The target is an HTH LytTR-type domain-containing protein: MMVLRAPLVLRTAHGPQLFDARTLLRFDAEDKYARATTTDGRRIVVLHPLSDLEERLCCGERIGDLLFARTHRSCIVALHHVSGMDKLRNLVFDEHPAAPLSKRAWQELADLLGSLRHRRP

The starting antibody Fv, with VH and VL each numbered sequentially: VH: EVQLEESGPELVRPGTSVKISCKASGYRFKFYWIGWVKQRPGHGFEWIGDIDPRNGKITNNEKFRGKAILTADTSSSTAYMQLSSLTSEDSAVYFCARKDEFLMKYDYWGQGTSVTVSS VL: DIVLTQAAFSNPVTLGASASISCRSSKSLLSNPGVNFLYWYLQKPGQSPQLLIYQVSFRSSGAPDRFSGSGSGTDFTLRISRVEAEDVGVYYCAQMAGFPATFGGGTKLEIK

This is the structural model for those sequences.
Amino acid sequence: MMVLRAPLVLRTAHGPQLFDARTLLRFDAEDKYARATTTDGRRIVVLHPLSDLEERLCCGERIGDLLFARTHRSCIVALHHVSGMDKLRNLVFDEHPAAPLSKRAWQELADLLGSLRHRRP
Amino acid sequence: EVQLEESGPELVRPGTSVKISCKASGYRFKFYWIGWVKQRPGHGFEWIGDIDPRNGKITNNEKFRGKAILTADTSSSTAYMQLSSLTSEDSAVYFCARKDEFLMKYDYWGQGTSVTVSS
Amino acid sequence: DIVLTQAAFSNPVTLGASASISCRSSKSLLSNPGVNFLYWYLQKPGQSPQLLIYQVSFRSSGAPDRFSGSGSGTDFTLRISRVEAEDVGVYYCAQMAGFPATFGGGTKLEIK
């Protein structure tokens, strides 16, 4: 009972689809919408701009202990999937391309990462 | 703190109209839909419809088409429901609720507006 | 319209005991993409409804962990593992799988 499914309904070109939010790695800007990347490498365009996703995933009610953050004007990242940071200050994942991190987000993210370390179970 | 504050009780005559307001605070209004629900004593709840305040898109229960007109004003963070051609069947408590379309749930509710239609 | 039927309790519930509330749907609520859009609300006396459970088994952020939901298709259950005095009220199931969304008739929980 350690892990509950975290259902999230997102609009796609094929209609509303159910995602497990725990498997969402990141969202990247794509034209007026966003592209979701899953932990298994699937890339799906969702019919939501990043600003909508940010408001609901980053600023809204948290989904369990999952933590999404707007790390760059072009990217939202699931922080619970981040394994580190590279020399260029990009967020590193296991087996996935790094995500961008703006200077402003770095300042806000550092506090949040410190908070997460201190709340380890 | 998310809050939905509805307008006060209404006592109205048959054949008239009433407009109920639902003022939202504690979140960015345009990013969530607002749903409306009717409750009569001993009758349970009936879903009326949802409105997307960003673009005014509405999903209505056909039972209430022509009865209830939903609008939203993003500048005042307020949703409205106008009930027309009132009859005794419209006497009820009306709730507004915030809809999270991502989680498909109504997570915050107003306190309810009592409407009494009497001749 | 999809009709949701809820049974009443035979007797008031004992404080601290477990309780189960059933909801039966006239049509399967299993939707594409395979999720049952079934919800549980509590309306305490004199209050607005509060969401306890969404999509059958997921607790809303304000719901105590003694509430759990289960079921699929047409038969659904809300379980309260240790009933407390604050649990008094009317429990409604609701669905958003079919159009229009509909609510059950409610199940009143009383404590003796």

Every structure and binding outcome here is predicted, not measured.

## Step 1: VH F102L

Q: VH Phe102, in CDR-H3, rests against target Leu8, Leu10, His48, Leu53, Arg56 and Leu57, and its backbone hydrogen-bonds to that of Val9. Would F102L be a gain or a loss for binding?

A: A predicted loss, so the starting sequence remains the working design. The variant has no reliable binding position. Leucine is still hydrophobic, which suggests that shape also matters in this leucine-rich patch.

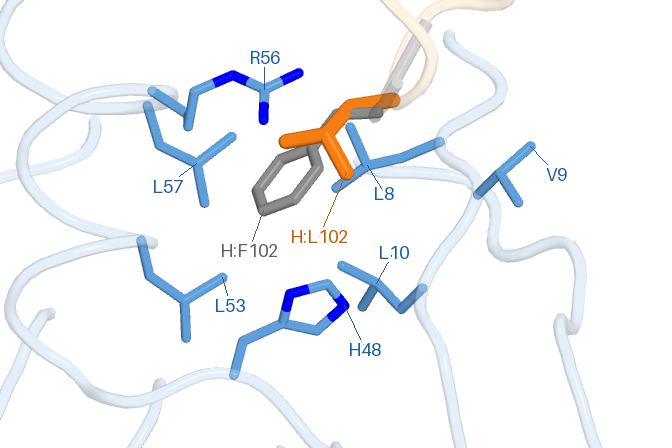
VH F102L, with the old side chain in gray, the new one in orange and target residues, including Leu8, Leu10 and Leu53, in blue. These views use one predicted model apiece and draw its polar contacts as dashes; only those that persist from model to model count as bonds in the text.

## Step 2: VH F31Q

Q: VH Phe31, in CDR-H1, lies against Asp52 and Glu55 on a target helix, with a backbone hydrogen bond to Arg56. Does F31Q reduce affinity?

A: Yes, predicted affinity falls sharply, and Phe31 stays. No clear complex emerges. Glutamine could make the same backbone bond, so the likelier cost is losing the ring's broad packing surface.

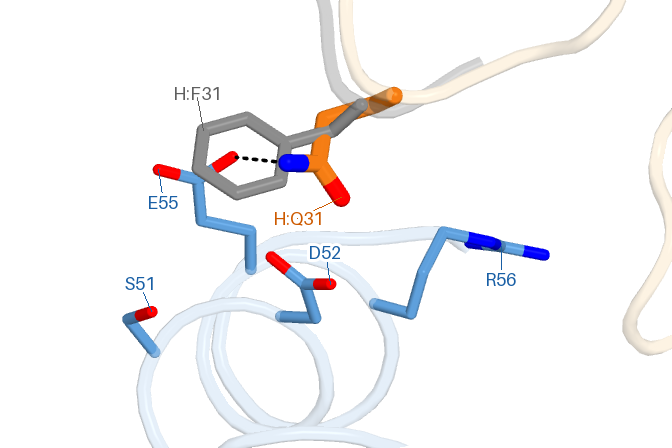
VH F31Q beside target Ser51, Asp52, Glu55 and Arg56.

## Step 3: VH K105T

Q: VH Lys105, in CDR-H3, forms a salt bridge with target Glu61. Can you tell me if K105T compromises binding?

A: Yes, modelled binding is badly compromised, and the mutation is dropped. The antibody's placement becomes uncertain. VH Asp107 also sits near target Glu61, so the lysine may be offsetting repulsion between those acids, which neutral threonine cannot do.

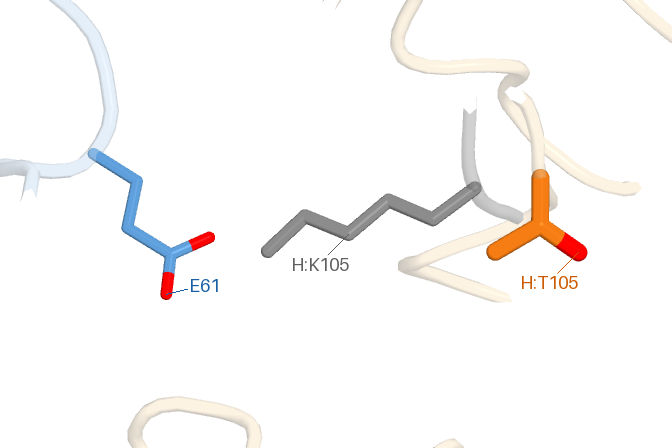
VH K105T near target Glu61, overlaid on the earlier design's pose.

## Step 4: VH E101P

Q: VH Glu101, in CDR-H3, makes salt bridges with target Arg11 and Arg56. Would E101P be a gain or a loss?

A: A large computed loss, so Glu101 is kept. There is no dependable pose to inspect, but proline removes the negative charge and may also distort the loop just before VH Phe102.

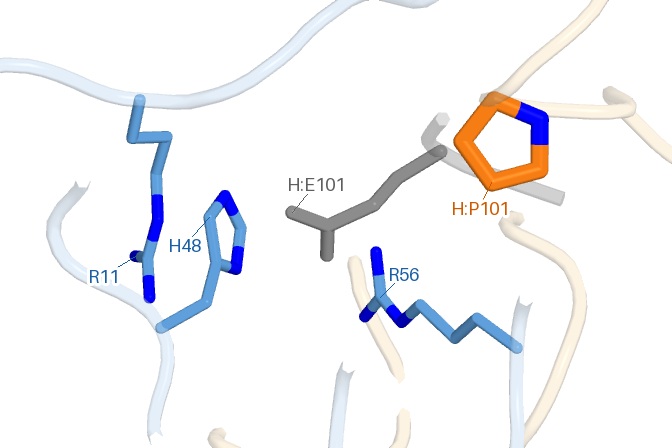
VH E101P with target Arg11, His48 and Arg56.

## Step 5: VH F102I

Q: VH Phe102 spans target Leu8 and Leu10 on a strand, His48 in a loop, and Leu53, Arg56 and Leu57 on the helix. Does F102I reduce affinity?

A: No, predicted affinity increases, and F102I enters the working design. Isoleucine gives up target Leu53 and Leu57 but keeps the other contacts, including the backbone bond to Val9. Meanwhile, packing against target Glu55 passes from VH Phe31 to VH Tyr32.

The contacts alone don't explain the gain. Unlike leucine, isoleucine branches next to the backbone, which may favor the extended shape needed to pair with a strand.

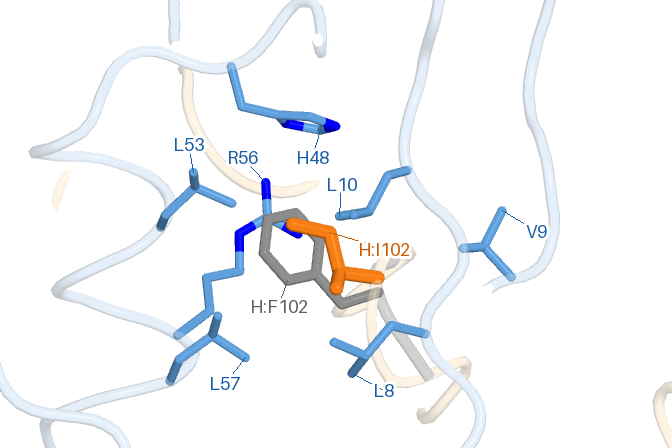
VH F102I among target Leu8, Val9, Leu10, His48 and Arg56.

## Step 6: VH Y32Q

Q: VH Tyr32, in CDR-H1, now leans on target Glu55 and Arg56. Does Y32Q compromise binding?

A: Yes, severely in the prediction, and Tyr32 stays. The variant finds no convincing fit. A flat ring probably supports these long target side chains better than a flexible amide does.

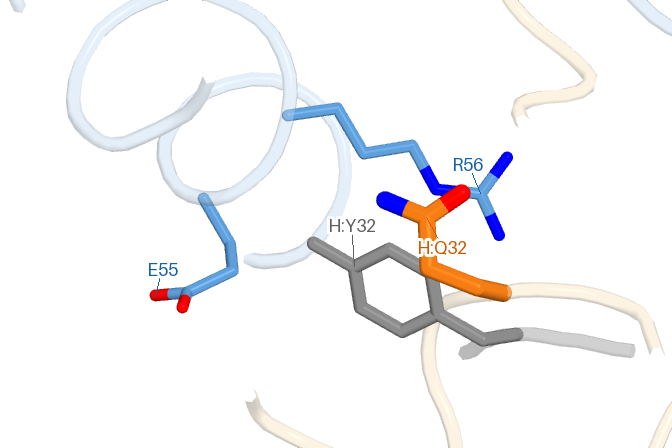
VH Y32Q next to target Glu55 and Arg56.

## Step 7: VH Y32I + VH L103N + VL S60T

Q: VH Tyr32 contacts target Glu55 and Arg56, VH Leu103 in CDR-H3 meets target Leu8 and Ile63, and VL Ser60 in CDR-L2 hydrogen-bonds to target Glu61. Would Y32I + L103N + S60T be a gain or a loss?

A: A large predicted loss, and none is carried forward. The complex is too uncertain to read. Removing a ring could hurt, as could putting polar asparagine against hydrophobic residues, but no single mutation can be blamed.

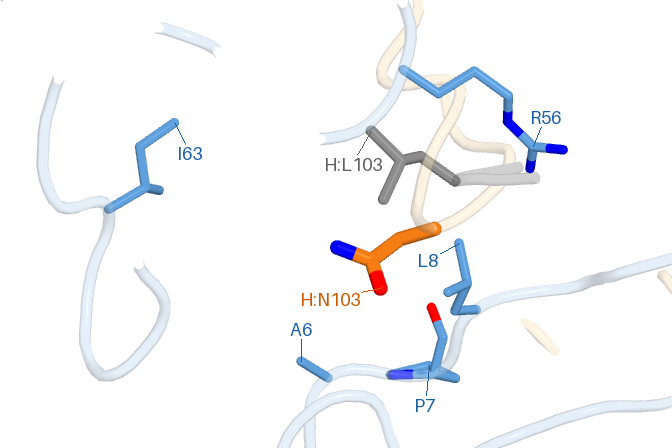
VH L103N with target Pro7, Leu8, Arg56 and Ile63.

## Step 8: VH E101F

Q: VH Glu101 still pairs with target Arg11 and Arg56. Does E101F reduce affinity?

A: Yes, computed affinity drops steeply, and glutamate stays. No trustworthy pose results. Since side chains as different as proline and phenylalanine both fare badly, the missing negative charge is the likely common cause.

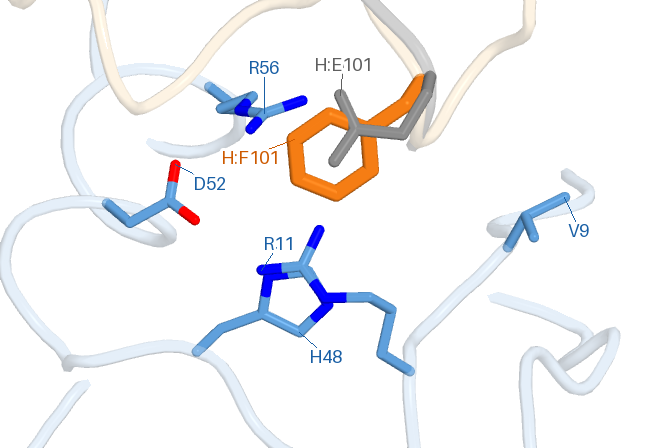
VH E101F overlaid on the earlier design's pose, near target Arg11, His48 and Arg56.

## Step 9: VL S57G

Q: VL Ser57, in CDR-L2, has no consistent contact with the target. Can you tell me if S57G compromises binding?

A: No, predicted binding is intact and about the same, so the working design keeps serine. Glycine grazes target Leu4, and VH Phe31 regains contact with target Glu55. This peripheral side chain seems to contribute little.

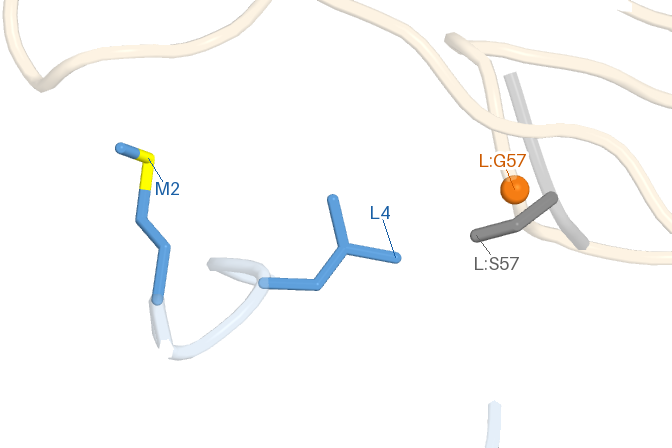
VL S57G near target Met2 and Leu4.

## Step 10: VH K105S

Q: VH Lys105 is salt-bridged to target Glu61. Would K105S be a gain or a loss?

A: A large modelled loss, so lysine remains. As with threonine, the antibody cannot be placed with confidence. A short hydroxyl side chain apparently cannot replace lysine's reach and positive charge.

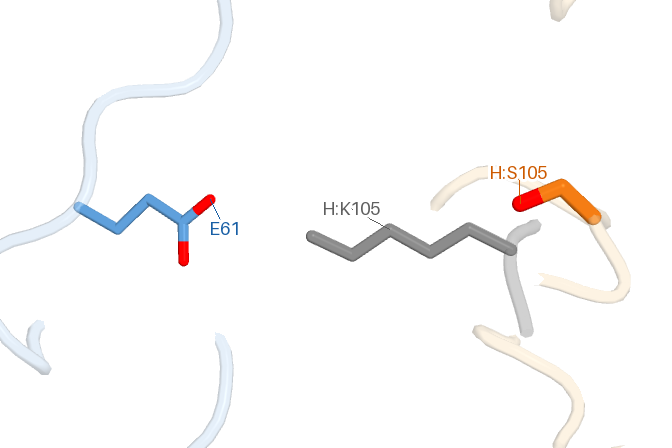
VH K105S beside target Glu61.

## Step 11: VH F31Y

Q: VH Phe31 currently sits against target Ser51 and Asp52, its backbone bonded to Arg56. Does F31Y reduce affinity?

A: No, affinity is predicted to increase, and F31Y joins F102I in the working design. Tyrosine keeps the Asp52 and Arg56 interactions and hydrogen-bonds to target Ser51. Elsewhere, VL Phe37 comes against target Pro7. The likely benefit is adding a polar group while keeping the ring that glutamine lacks.

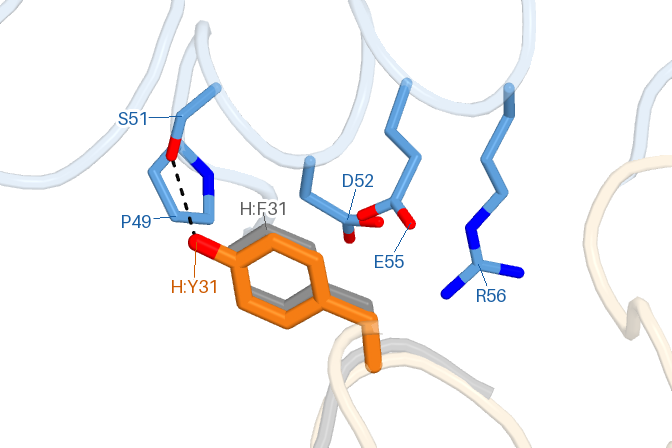
VH F31Y with target Ser51, Asp52, Glu55 and Arg56.

## Step 12: VL Y54E

Q: VL Tyr54, a framework residue, only brushes target Arg62. Does Y54E compromise binding?

A: Yes, predicted binding is far weaker, and the mutation is discarded. No reliable complex forms, and so faint an original contact doesn't explain the drop. An extra acid may be unwelcome near target Glu61, or may unsettle the antibody's own loops.

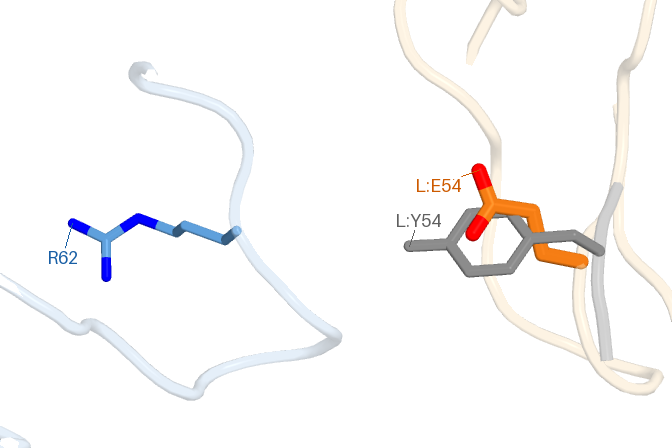
VL Y54E near target Arg62, overlaid on the earlier design's pose.

## Step 13: VH Y32F

Q: VH Tyr32 lies along target Glu55 and Arg56. Would Y32F be a gain or a loss?

A: Neither one, by prediction, so tyrosine stays. Phenylalanine keeps the same contacts, while VH Arg28 adds a backbone hydrogen bond to target Glu55 and VH Tyr31 adds packing with target Ser51. The ring at position 32 appears to matter more than its hydroxyl.

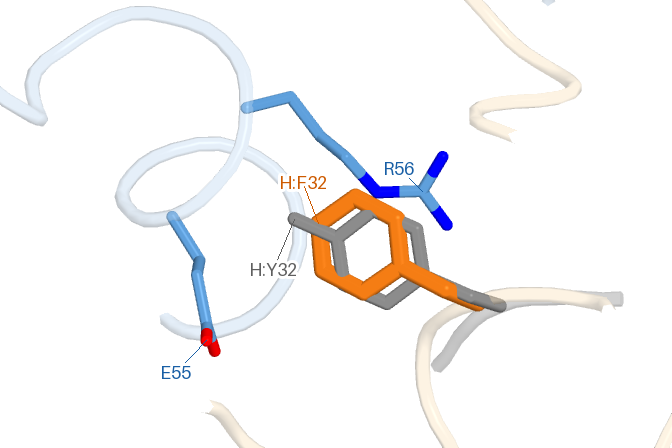
VH Y32F alongside target Glu55 and Arg56.

## Step 14: VH Y32K

Q: The target residues touching VH Tyr32, Glu55 and Arg56, carry opposite charges. Does Y32K reduce affinity?

A: Yes, expected affinity is much lower, and Tyr32 is retained. The binding position is unresolved. Lysine could in principle pair with Glu55, but it removes the ring and may repel Arg56.

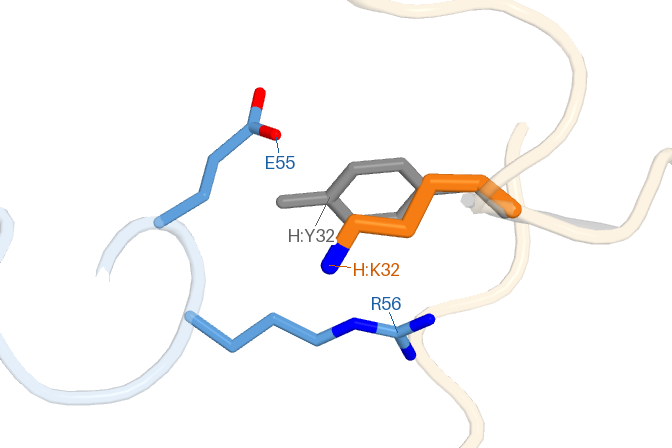
VH Y32K overlaid on the earlier design's pose, with target Glu55 and Arg56.

## Step 15: VH I102F + VL Y54R + VL S61H

Q: VH Ile102 contacts target Leu8, Leu10, His48 and Arg56 and pairs with the Val9 backbone. VL Tyr54 skims target Arg62, and VL Ser61 in CDR-L2 rests on target Glu61. Can you tell me if I102F + Y54R + S61H compromises binding?

A: It doesn't; it strengthens predicted binding, and all three enter the working design. VH Phe102 again reaches target Leu53 and Leu57, while VL Arg54 and VL His61 only graze target Pro7 and Glu61, respectively. Salt bridges return between VH Arg28 and target Glu55, and between VH Arg54 and target Asp52. VH Tyr31 takes over target Glu55 from VH Tyr32 but loses its bond to target Ser51, and VH Leu103 leaves target Leu8.

Isoleucine beats phenylalanine in step 5, so the VL changes may be helping, perhaps by adding positive charge near an acidic region. No mutation's share is isolated here.

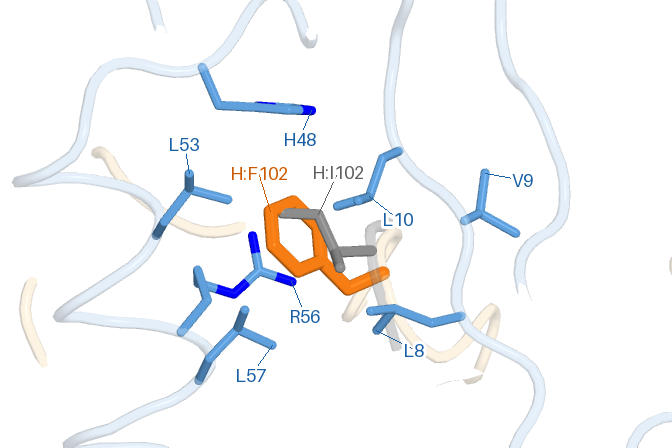
VH I102F among target Leu8, Leu10, Leu53 and Leu57.

## Step 16: VH F102L

Q: In this new background, VH Phe102 touches target Leu8, Leu10, His48, Leu53, Arg56 and Leu57. Would F102L be a gain or a loss?

A: A computed loss, so phenylalanine stays. Leucine keeps the backbone bond to target Val9 but no longer reaches His48, Leu53 or Leu57. The salt bridges from VH Arg28 and VH Arg54 vanish, although VH Tyr31 re-engages target Ser51 and VL His61 settles against target Glu61. Leucine may offer neither phenylalanine's reach nor isoleucine's backbone preference.

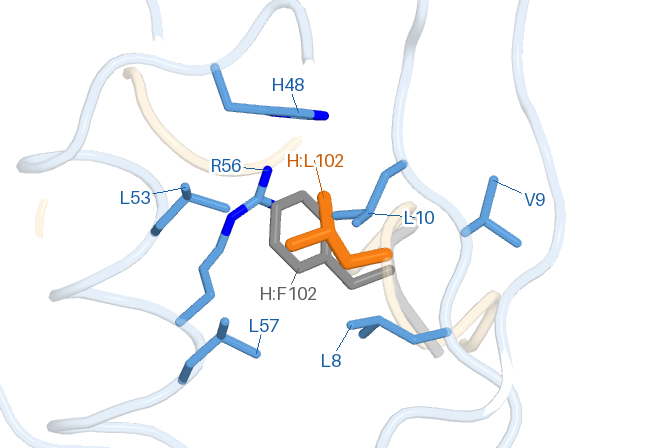
VH F102L with target Val9, His48, Leu53 and Leu57.

## Step 17: VH Y31V + VH Y32R + VH F102W

Q: VH Tyr31 covers target Asp52 and Glu55 with a backbone bond to Arg56, VH Tyr32 leans on that same arginine, and VH Phe102 occupies the leucine-rich patch. Does Y31V + Y32R + F102W reduce affinity?

A: Yes, predicted affinity decreases, and the working design is unchanged. Tryptophan preserves phenylalanine's contacts, and VL Leu30 picks up target Met1. VH Val31 keeps target Glu55 and Arg56 but loses Asp52, while VH Arg32 presses a positive charge against target Arg56. Repulsion and reduced packing are plausible causes, though the three effects cannot be separated.

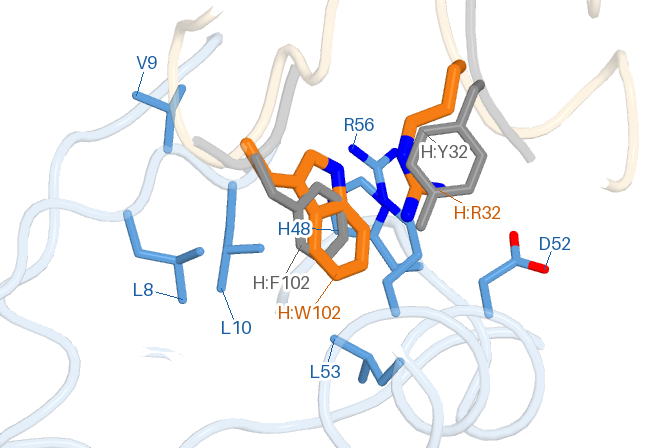
VH F102W + VH Y32R with target Leu8, Leu10, His48, Asp52 and Arg56.

## What this target wants

The best design comes from step 15 and differs from the start by VH F31Y + VL Y54R + VL S61H. It is predicted to bind far better than the start, with moderate confidence in the modelled interface.

Its sequence: VH: EVQLEESGPELVRPGTSVKISCKASGYRFKYYWIGWVKQRPGHGFEWIGDIDPRNGKITNNEKFRGKAILTADTSSSTAYMQLSSLTSEDSAVYFCARKDEFLMKYDYWGQGTSVTVSS VL: DIVLTQAAFSNPVTLGASASISCRSSKSLLSNPGVNFLYWYLQKPGQSPQLLIRQVSFRSHGAPDRFSGSGSGTDFTLRISRVEAEDVGVYYCAQMAGFPATFGGGTKLEIK

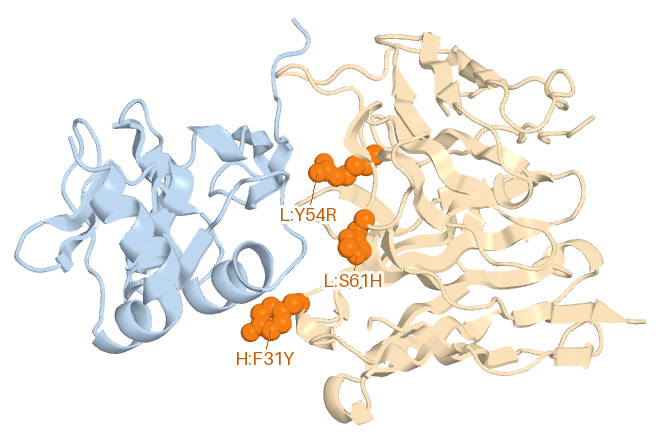
The final complex, with the target in pale blue, the binder in pale orange and side chains that differ from the start as orange spheres.

The predictions favor a hydrophobic anchor at VH 102, set in the target's leucine-rich patch with its backbone paired to Val9. Phenylalanine and isoleucine both suit it. Around it, VH Leu103 and Met104 and VL Pro33, Val35, Phe37 and Phe58 cover mostly nonpolar target surface.

Along the target helix, they favor aromatic rings: tyrosine at VH 31, and tyrosine or phenylalanine at VH 32. They also favor matched charges, especially VH Glu101 facing target Arg56 and VH Lys105 facing target Glu61. VH Arg28, Arg54 and Asp100 form further salt bridges, though no step mutates them.

The predicted choices to avoid are leucine at VH 102, glutamine at VH 31, glutamine or lysine at VH 32, uncharged replacements at VH 101 or 105, and glutamate at VL 54.